Design review of a minibinder for a DUF4145 domain-containing protein

A tryptophan, lying next to a histidine in one helix, was the most distinctive residue of the site on the target, a DUF4145 domain-containing protein from Eisenbacteria bacterium. The binder was a 90-residue miniprotein. All structures and binding effects described here were computed, and none was tested by experiment.

Target sequence: MSVDRNLYEQLETFSEKSRYPVAAYVWILRVIDETRRRLGRDGHINASELLEGHRTLALQEFGPAAFDVFRHWGFEGPADVGRAVYELVEGGFLGKTDEDSVDDFASGYDFRKAFVEEYPW

Starting binder: MSKKFVKEALEKFVEVVIKYVDTGDEETYKREVIEIFKSSDDPDAREIGEILKKYKDRLTPSQLAALFSVALSTGNPEVVEEIAEKMVAR

Modelled complex:
């Protein structure tokens, strides 16, 4: 998702009252947008699809720093991705069609394993 | 870094990003993000600014945004530099 002026100002205000920094929410919106584009989809993506998109884009964008970046954002695992998604839905930044359970994200890949131990050098 | 600096830095960052979205001018975006830290009265913030300047040409705009977020949350130049080194090591 490309960030326009109004969206960024709203996300900044939203993040002041929320669990994660504005950068983390911008990141999640980018992951959703890229995952939809990659899958050729107009609609809902499920937790598994979003988490795979998250893994792929994180490796591409942050490389070996991915784990450290996410740790400093308070993203310790896939449940944090899910929580950020639901917060964005409740804040009006994402539609109802993204209403997967936070628990659906908890069974996702392990961040340390993906970004540190098994990093594809 | 003070809570006042963090709030003001984030507000300035929002304006810098909006300008970048409107213009596509990556070099100005990077310079202005770095200036947020370099103009501070806080020595740690100024050191962070120098670190970001050192890596500027090897960082993408989104990588710099992530480092900006880490800088505001930690206020720690050593952490910022460690992460920057990992980002450019690929």
């Amino acid at each position: 998702m490309s960030v326009d002026r109004n969206l960024y100002e709203q996300l900044e205000t939203f993040s002041e009252k929320s669990r994660y920094p504005v950068a983390a929410y911008v990141w999640i919106l980018r992951v959703i947008d890229e995952t939809r584009r990659r899958l050729g989809r107009d609609g809902h993506i499920n937790a598994s699809e979003l988490l795979e998109g998250h893994r792929t884009l994180a490796l591409q964008e942050f490389g070996p720093a991915a784990f450290d970046v996410f740790r400093h954002w308070g993203f310790e695992g896939p449940a944090d991705v899910g929580r950020a998604v639901y917060e964005l839905v409740e804040g009006g930044f994402l539609g109802k069609t993204d209403e997967d359970s936070v628990d659906d994200f908890a069974s996702g890949y392990d961040f340390r394993k993906a970004f540190v131990e098994e990093y594809p050098w | 870094m003070s809570k006042k600096f963090v709030k003001e830095a984030l507000e300035k960052f929002v304006e810098v990003v909006i300008k970048y979205v409107d213009t596509g001018d990556e070099e100005t975006y990077k310079r202005e993000v770095i200036e947020i830290f370099k103009s501070s009265d806080d020595p740690d913030a100024r050191e962070i600014g120098e670190i970001l300047k050192k890596y500027k040409d090897r960082l993408t705009p989104s990588q710099l945004a992530a480092l900006f977020s880490v800088a505001l949350s930690t206020g720690n130049p050593e952490v910022v530099e460690e992460i920057a080194e990992k980002m450019v090591a690929r």

The binder's first helix lay against the target's Arg5, Tyr8, Glu9 and Glu12, while its fourth and fifth helices covered the stretch from Glu61 to Trp73. Each round edited the incumbent, meaning the best design so far, and was judged against it.

Round 1. The edit was alanine 66 to valine, in the binder's fourth helix, where the alanine rested on the target's Phe62. With valine, the binder was predicted to bind less avidly, and the edit was dropped. The model could not place the variant reliably. A branched side chain may have been too bulky for the space a methyl group had filled.

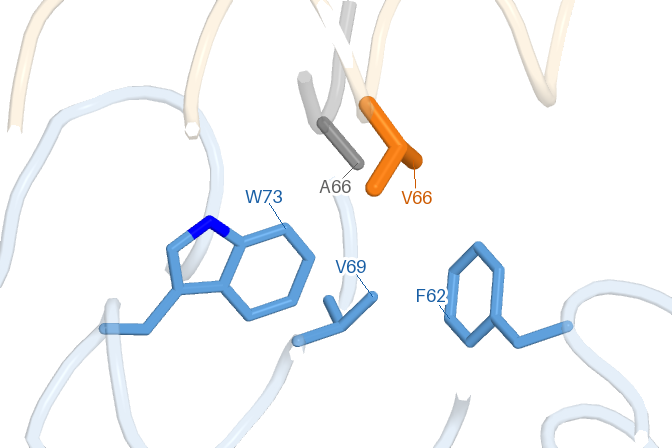
Alanine 66 to valine beside the target's Phe62, Val69 and Trp73, with the old side chain gray, the new one orange and target residues blue. The close-ups each come from a single predicted structure, whose polar contacts are dashed; only those that persist from model to model count as bonds in the text.

Round 2. Phenylalanine 13 to lysine replaced a first-helix ring that only grazed the target's Tyr8. The result was likely a poorer binder than the incumbent and was set aside. No dependable pose emerged. So slight a contact explained little, but a charge here may have disturbed the binder's own hydrophobic packing.

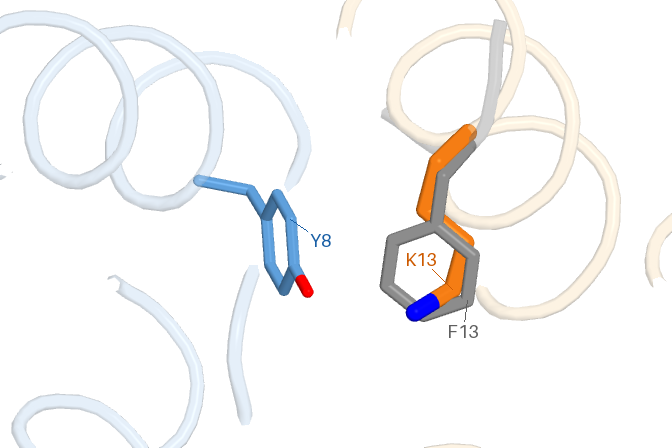
Phenylalanine 13 to lysine near the target's Tyr8, overlaid on the earlier pose.

Round 3. Valine 14 to phenylalanine came with aspartate 22 to glutamine. The valine sat against the target's Tyr8 and Glu12, and the aspartate formed a salt bridge with its Arg5. Versus the incumbent, this variant was probably much the weaker binder, and it was discarded. Its placement was uncertain. Crowding by the ring or loss of the charge could have been responsible.

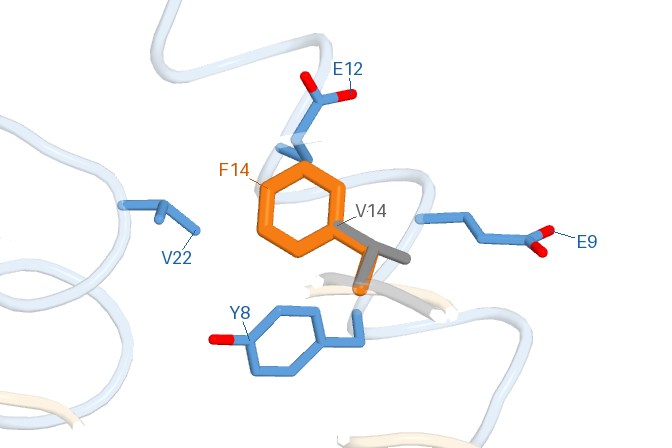
Valine 14 to phenylalanine among the target's Tyr8, Glu9, Glu12 and Val22, overlaid on the earlier pose.

Round 4. Threonine 74 to serine removed a methyl group from a fourth-helix residue that leaned on the target's His72. The modelled complex seemed just as tightly bound, so the incumbent stayed. Serine only brushed His72, suggesting that the threonine contact had contributed little.

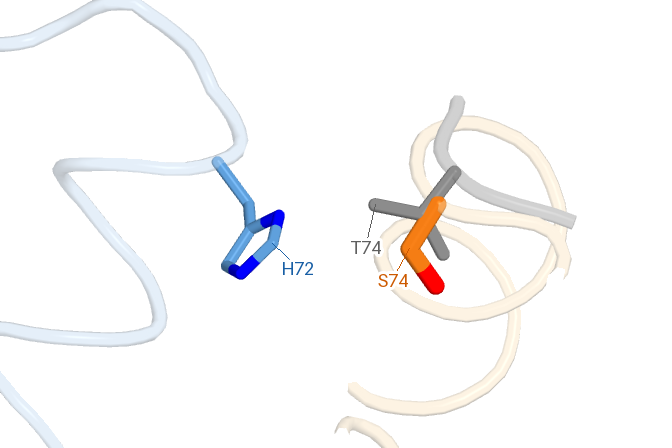
Threonine 74 to serine beside the target's His72.

Round 5. Aspartate 22 to glutamate lengthened the binder's acid paired with the target's Arg5. This appeared to leave predicted affinity where it was, and aspartate was retained. Glutamate made no lasting contact. The binder's Thr60 also lost its hydrogen bond to the target's Glu61, and its Lys86 left Pro64. The salt bridge therefore looked dispensable, which cast suspicion on the phenylalanine in round 3.

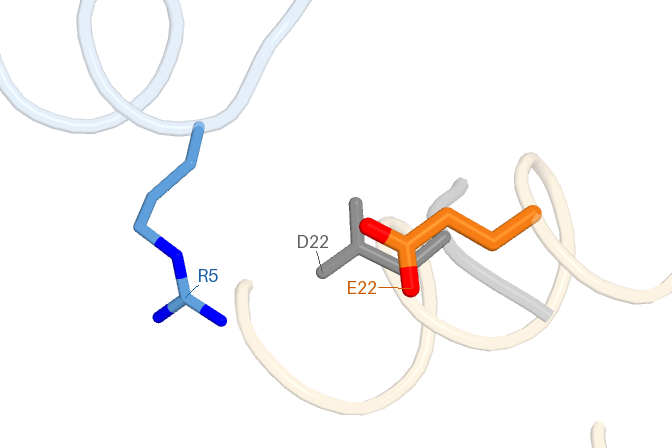
Aspartate 22 to glutamate near the target's Arg5.

Round 6. Isoleucine 18 to leucine was paired with valine 70 to isoleucine. Position 18, in the first helix, touched the target's Arg5 and Glu9, and position 70, in the fourth, touched its His72. Following these edits, the binder was expected to bind more tightly, and it became the incumbent. Leu18 additionally reached the target's Tyr8, and Ile70 its Val69, although the binder's Ser69 lost a hydrogen bond to Trp73. Fuller hydrophobic packing was the likely cause, but neither edit could be credited alone.

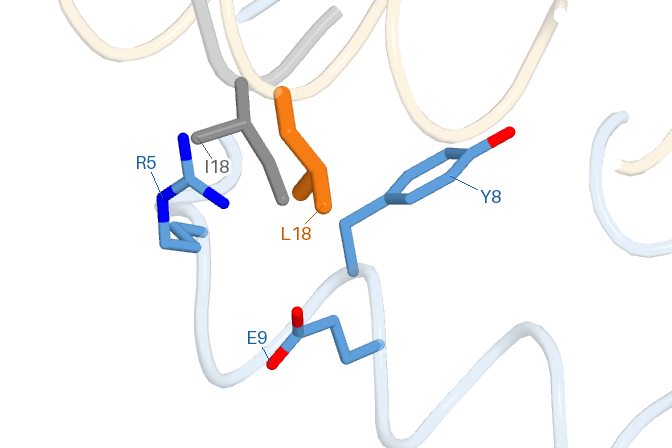
Isoleucine 18 to leucine against the target's Arg5, Tyr8 and Glu9.

Round 7. The edits were serine 73 to proline and isoleucine 83 to proline. The serine skimmed the target's His72, and the fifth-helix isoleucine lay on its Asp68. With both prolines, the binder was predicted to bind far less avidly, and they were dropped. The pose changed, with the binder's Pro73 meeting the target's Tyr8 and its Pro83 finding no steady partner. Proline lacks the amide hydrogen a helix needs, so both helices may have been distorted.

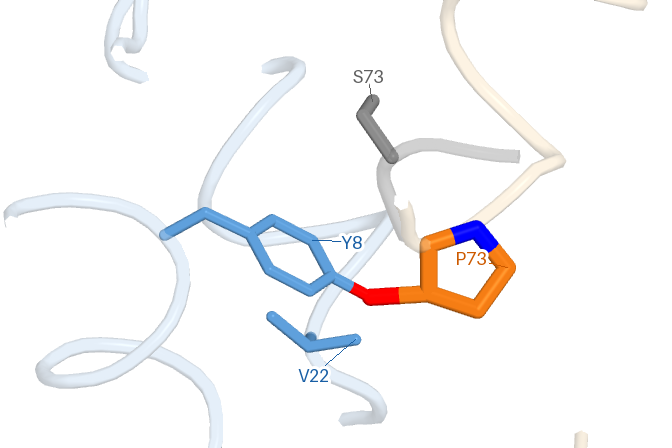
Serine 73 to proline near the target's Tyr8 and Val22, with the old binder overlaid on the new pose.

Round 8. Arginine 90 to glutamate reversed the charge of the binder's last residue, which hydrogen-bonded to the backbone of the target's Gln60. This likely made a poorer binder, and arginine stayed. Glutamate only grazed the target's Pro64 and Tyr119. A carboxylate cannot donate a hydrogen bond to a backbone carbonyl, and the nearby acid of the target's Glu61 may have repelled it.

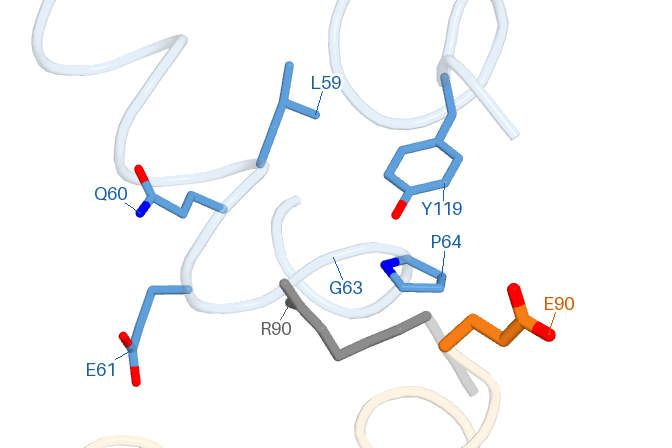
Arginine 90 to glutamate near the target's Gln60, Glu61, Pro64 and Tyr119.

Round 9. Leucine 18 to valine accompanied threonine 74 to valine. The leucine spanned the target's Arg5, Tyr8 and Glu9, while the threonine by now hardly met His72. The variant was probably the weaker binder and was not kept. Val18 reached only Arg5, the binder's Asp22 lost its salt bridge, and Val74 stayed marginal. The shorter reach at 18 was the more plausible cause, though it was not isolated.

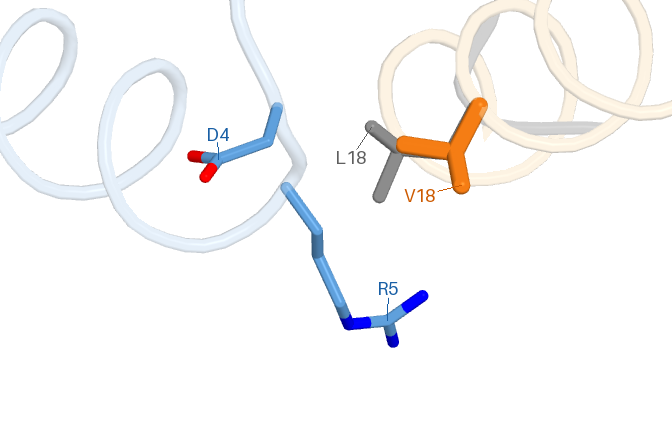
Leucine 18 to valine near the target's Asp4 and Arg5, with the old binder overlaid on the new pose.

Round 10. Serine 62 to phenylalanine replaced a fourth-helix residue that hydrogen-bonded to the target's Arg30 and Glu61. The modelled complex seemed more tightly bound, and this design became the incumbent. The ring nestled among the target's Val26, Trp27, Arg30, Glu61, Phe62 and Trp73. Filling this aromatic-lined pocket apparently outweighed the serine's hydrogen bonds.

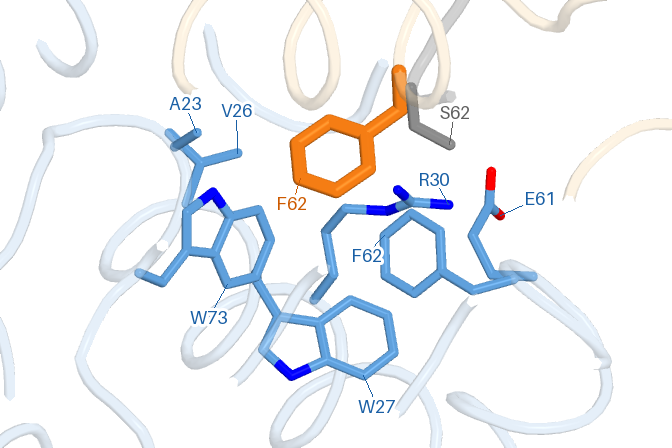
Serine 62 to phenylalanine among the target's Val26, Trp27, Arg30, Glu61, Phe62 and Trp73.

Round 11. Methionine 87 to phenylalanine altered a fifth-helix residue lying on the target's Phe62 and Ala65. It left predicted affinity much lower, and methionine stayed. The ring kept both contacts and added the target's Val69, but the binder's Phe62 lost Arg30, and its Val21 lost Asp4 and Arg5. The rigid ring may have pushed the binder out of position where flexible methionine had fitted.

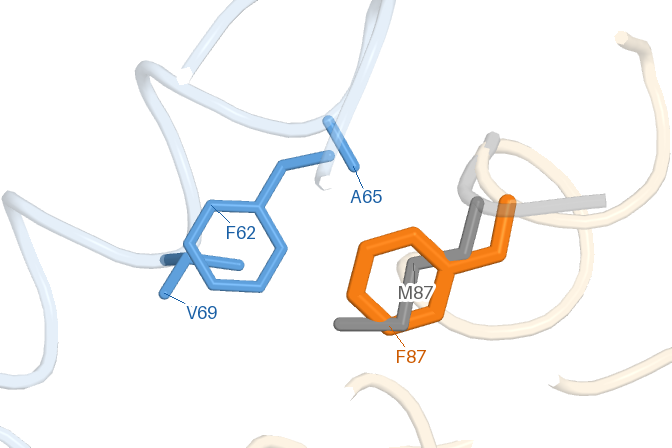
Methionine 87 to phenylalanine against the target's Phe62, Ala65 and Val69.

Round 12. Leucine 10 to phenylalanine was combined with isoleucine 70 to tyrosine. The leucine lightly touched the target's Glu12, and the isoleucine sat on its Val69 and His72. The binder was then expected to bind far less tightly, and both edits were discarded. Phe10 pressed on Glu12, while Tyr70 kept His72 but traded Val69 for Asp68. The contacts did not explain so large a drop, though either ring may have been too bulky.

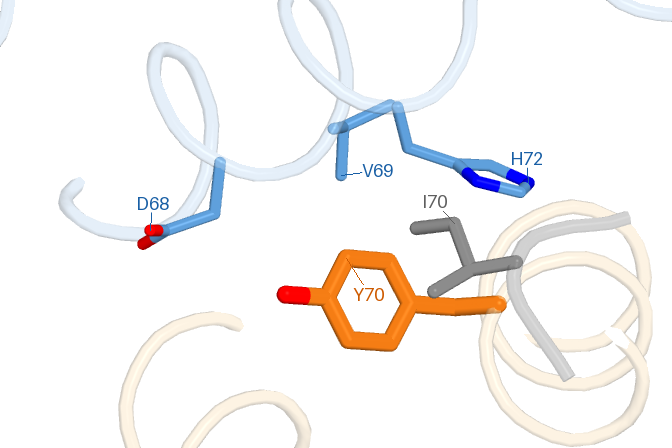
Isoleucine 70 to tyrosine near the target's Asp68, Val69 and His72.

Round 13. Phenylalanine 62 to tyrosine added a hydroxyl to the binder's ring in the pocket formed by the target's Trp27, Phe62 and Trp73. With tyrosine, the binder was predicted to bind much less avidly, and phenylalanine stayed. Of the pocket contacts, only Glu61 remained. The pocket probably lacked room or a hydrogen-bond partner for the hydroxyl.

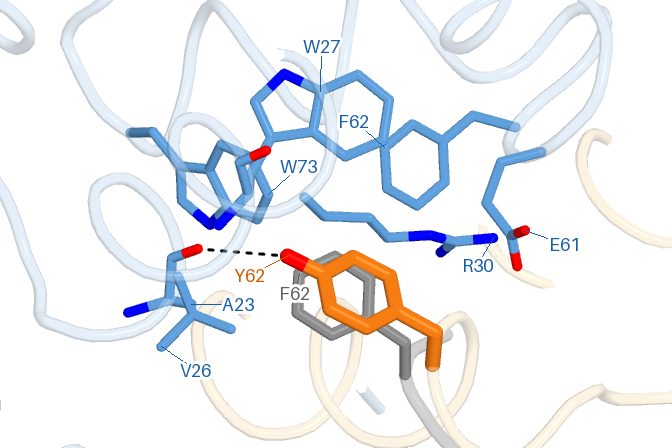
Phenylalanine 62 to tyrosine near the target's Trp27, Arg30, Glu61, Phe62 and Trp73.

Round 14. Phenylalanine 62 to leucine and alanine 66 to glycine shrank the binder's pocket residue and the nearby residue resting on the target's Phe62. The pair likely made a far poorer binder and was dropped. The model settled on no trustworthy pose. Both edits removed nonpolar surface, and glycine may also have loosened the helix, but this round could not separate them.

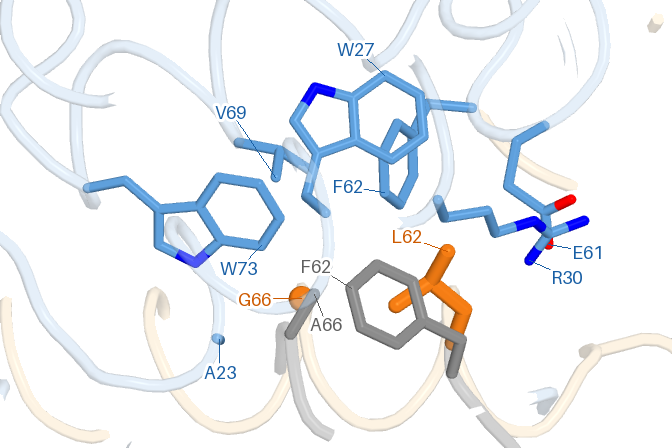
Phenylalanine 62 to leucine and alanine 66 to glycine near the target's Trp27, Phe62, Val69 and Trp73.

Round 15. Leucine 18 to methionine came with phenylalanine 62 to lysine. The leucine had covered the target's Arg5, Tyr8 and Glu9, and the ring had filled the pocket. This variant was probably much the weaker binder and was set aside. It docked differently, with Met18 on the target's His72 and Lys62 hydrogen-bonded to its Gln60. Burying a positive charge beside the target's Arg30 was presumably costly, although methionine may have contributed.

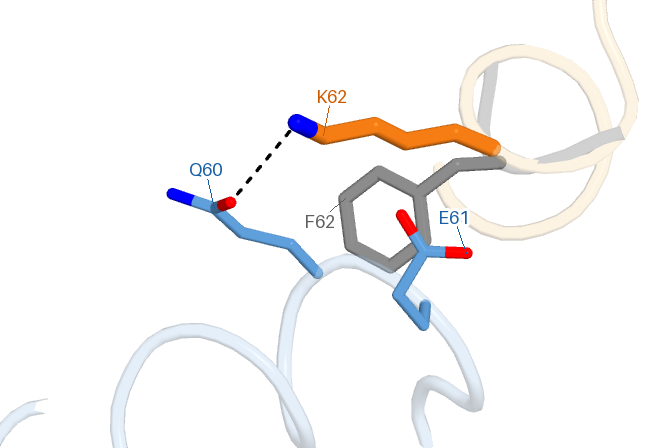
Phenylalanine 62 to lysine near the target's Gln60 and Glu61, with the old binder overlaid on the new pose.

Round 16. Phenylalanine 13 to methionine was paired with phenylalanine 62 to leucine. The first ring grazed the target's Tyr8, and the second occupied the pocket. The modelled complex seemed more tightly bound, and it became the incumbent. Met13 settled against Tyr8, and Leu62 held the target's Trp27, Glu61 and Phe62. The binder's Val14 gained Tyr8 and Glu9 as its Leu18 lost them. The first helix may have seated better, but the credit could not be divided. Leucine's acceptability here pointed to the glycine as the likelier problem in round 14.

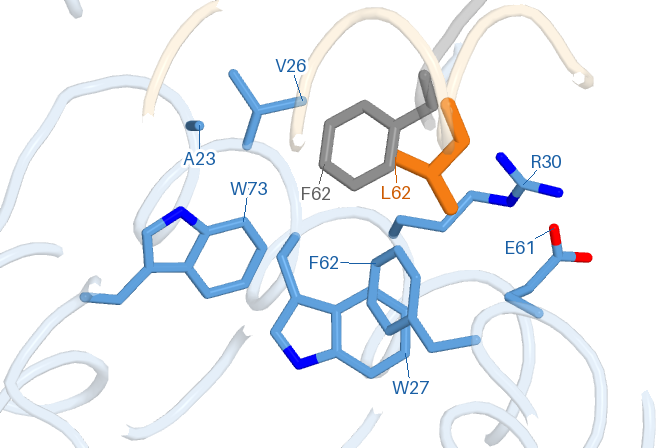
Phenylalanine 62 to leucine near the target's Trp27, Arg30, Glu61, Phe62 and Trp73.

Round 17. Isoleucine 83 to valine accompanied alanine 89 to tyrosine. The isoleucine lay on the target's Asp68, and the alanine, in the binder's tail, skimmed its Pro64. Predicted affinity stayed about where it was, so the incumbent stood. Val83 only brushed the target's Ala65, Asp68 and Val69, while Tyr89 lay against its Pro64 and Trp121. A loss and a gain may have cancelled, or neither mattered much.

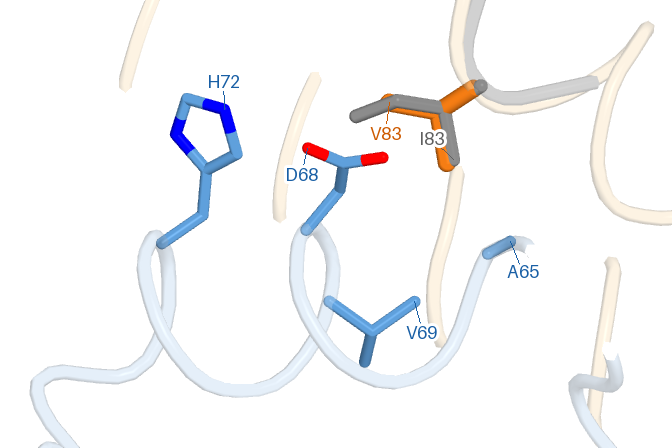
Isoleucine 83 to valine near the target's Ala65, Asp68, Val69 and His72.

Round 18. The edits were leucine 62 to glycine and lysine 86 to leucine. Leu62 sat in the pocket, while the binder's Lys86 lay along the target's Pro64 and Ala65 and formed a salt bridge with its Asp68. The binder was then expected to bind far less tightly, and neither edit was kept. The pose shifted, leaving Gly62 faintly touching the target's Gln60 and Glu61 and Leu86 without a stable contact. Emptying the pocket and removing the charge pair could each have contributed.

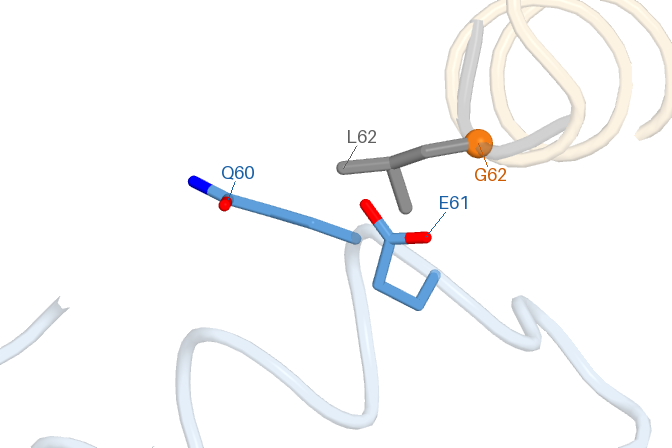
Leucine 62 to glycine near the target's Gln60 and Glu61, with the old binder overlaid on the new pose.

The best design was that of round 16, which differed from the start by Met13, Leu18, Leu62 and Ile70. Its interface was modelled with confidence, and it was predicted to bind far better than the starting binder.

Final binder: MSKKFVKEALEKMVEVVLKYVDTGDEETYKREVIEIFKSSDDPDAREIGEILKKYKDRLTPLQLAALFSIALSTGNPEVVEEIAEKMVAR

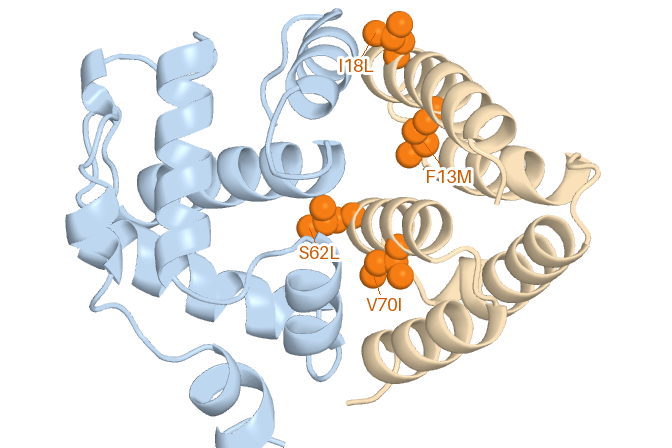
The final complex, with the target pale blue, the binder pale orange and side chains that differ from the start as orange spheres.

The predictions favored a nonpolar side chain at binder position 62, facing the target's Trp27 and Phe62: phenylalanine, or leucine when paired with Met13. Around it they favored small Ala66 and flexible Met87 against the target's Phe62, and Ile70 against its Val69 and His72. In the first helix they favored moderately sized nonpolar residues, with Met13, Val14 and Val17 on the target's Tyr8 and Leu18 on its Arg5. The favored design also kept hydrogen bonds from Gln63 to the backbone of the target's Glu61 and from Ser69 to its Trp73, plus the salt bridge from Lys86 to its Asp68, though none of these was tested alone. Binder positions 22 and 74 tolerated conservative changes.

The predictions disfavored tyrosine at binder position 62, valine at 66, phenylalanine at 87, lysine at 13 and glutamate at 90. On the weaker evidence of paired edits, they also argued against rings at 10, 14 and 70, valine at 18, lysine at 62, and proline or glycine within the interface helices.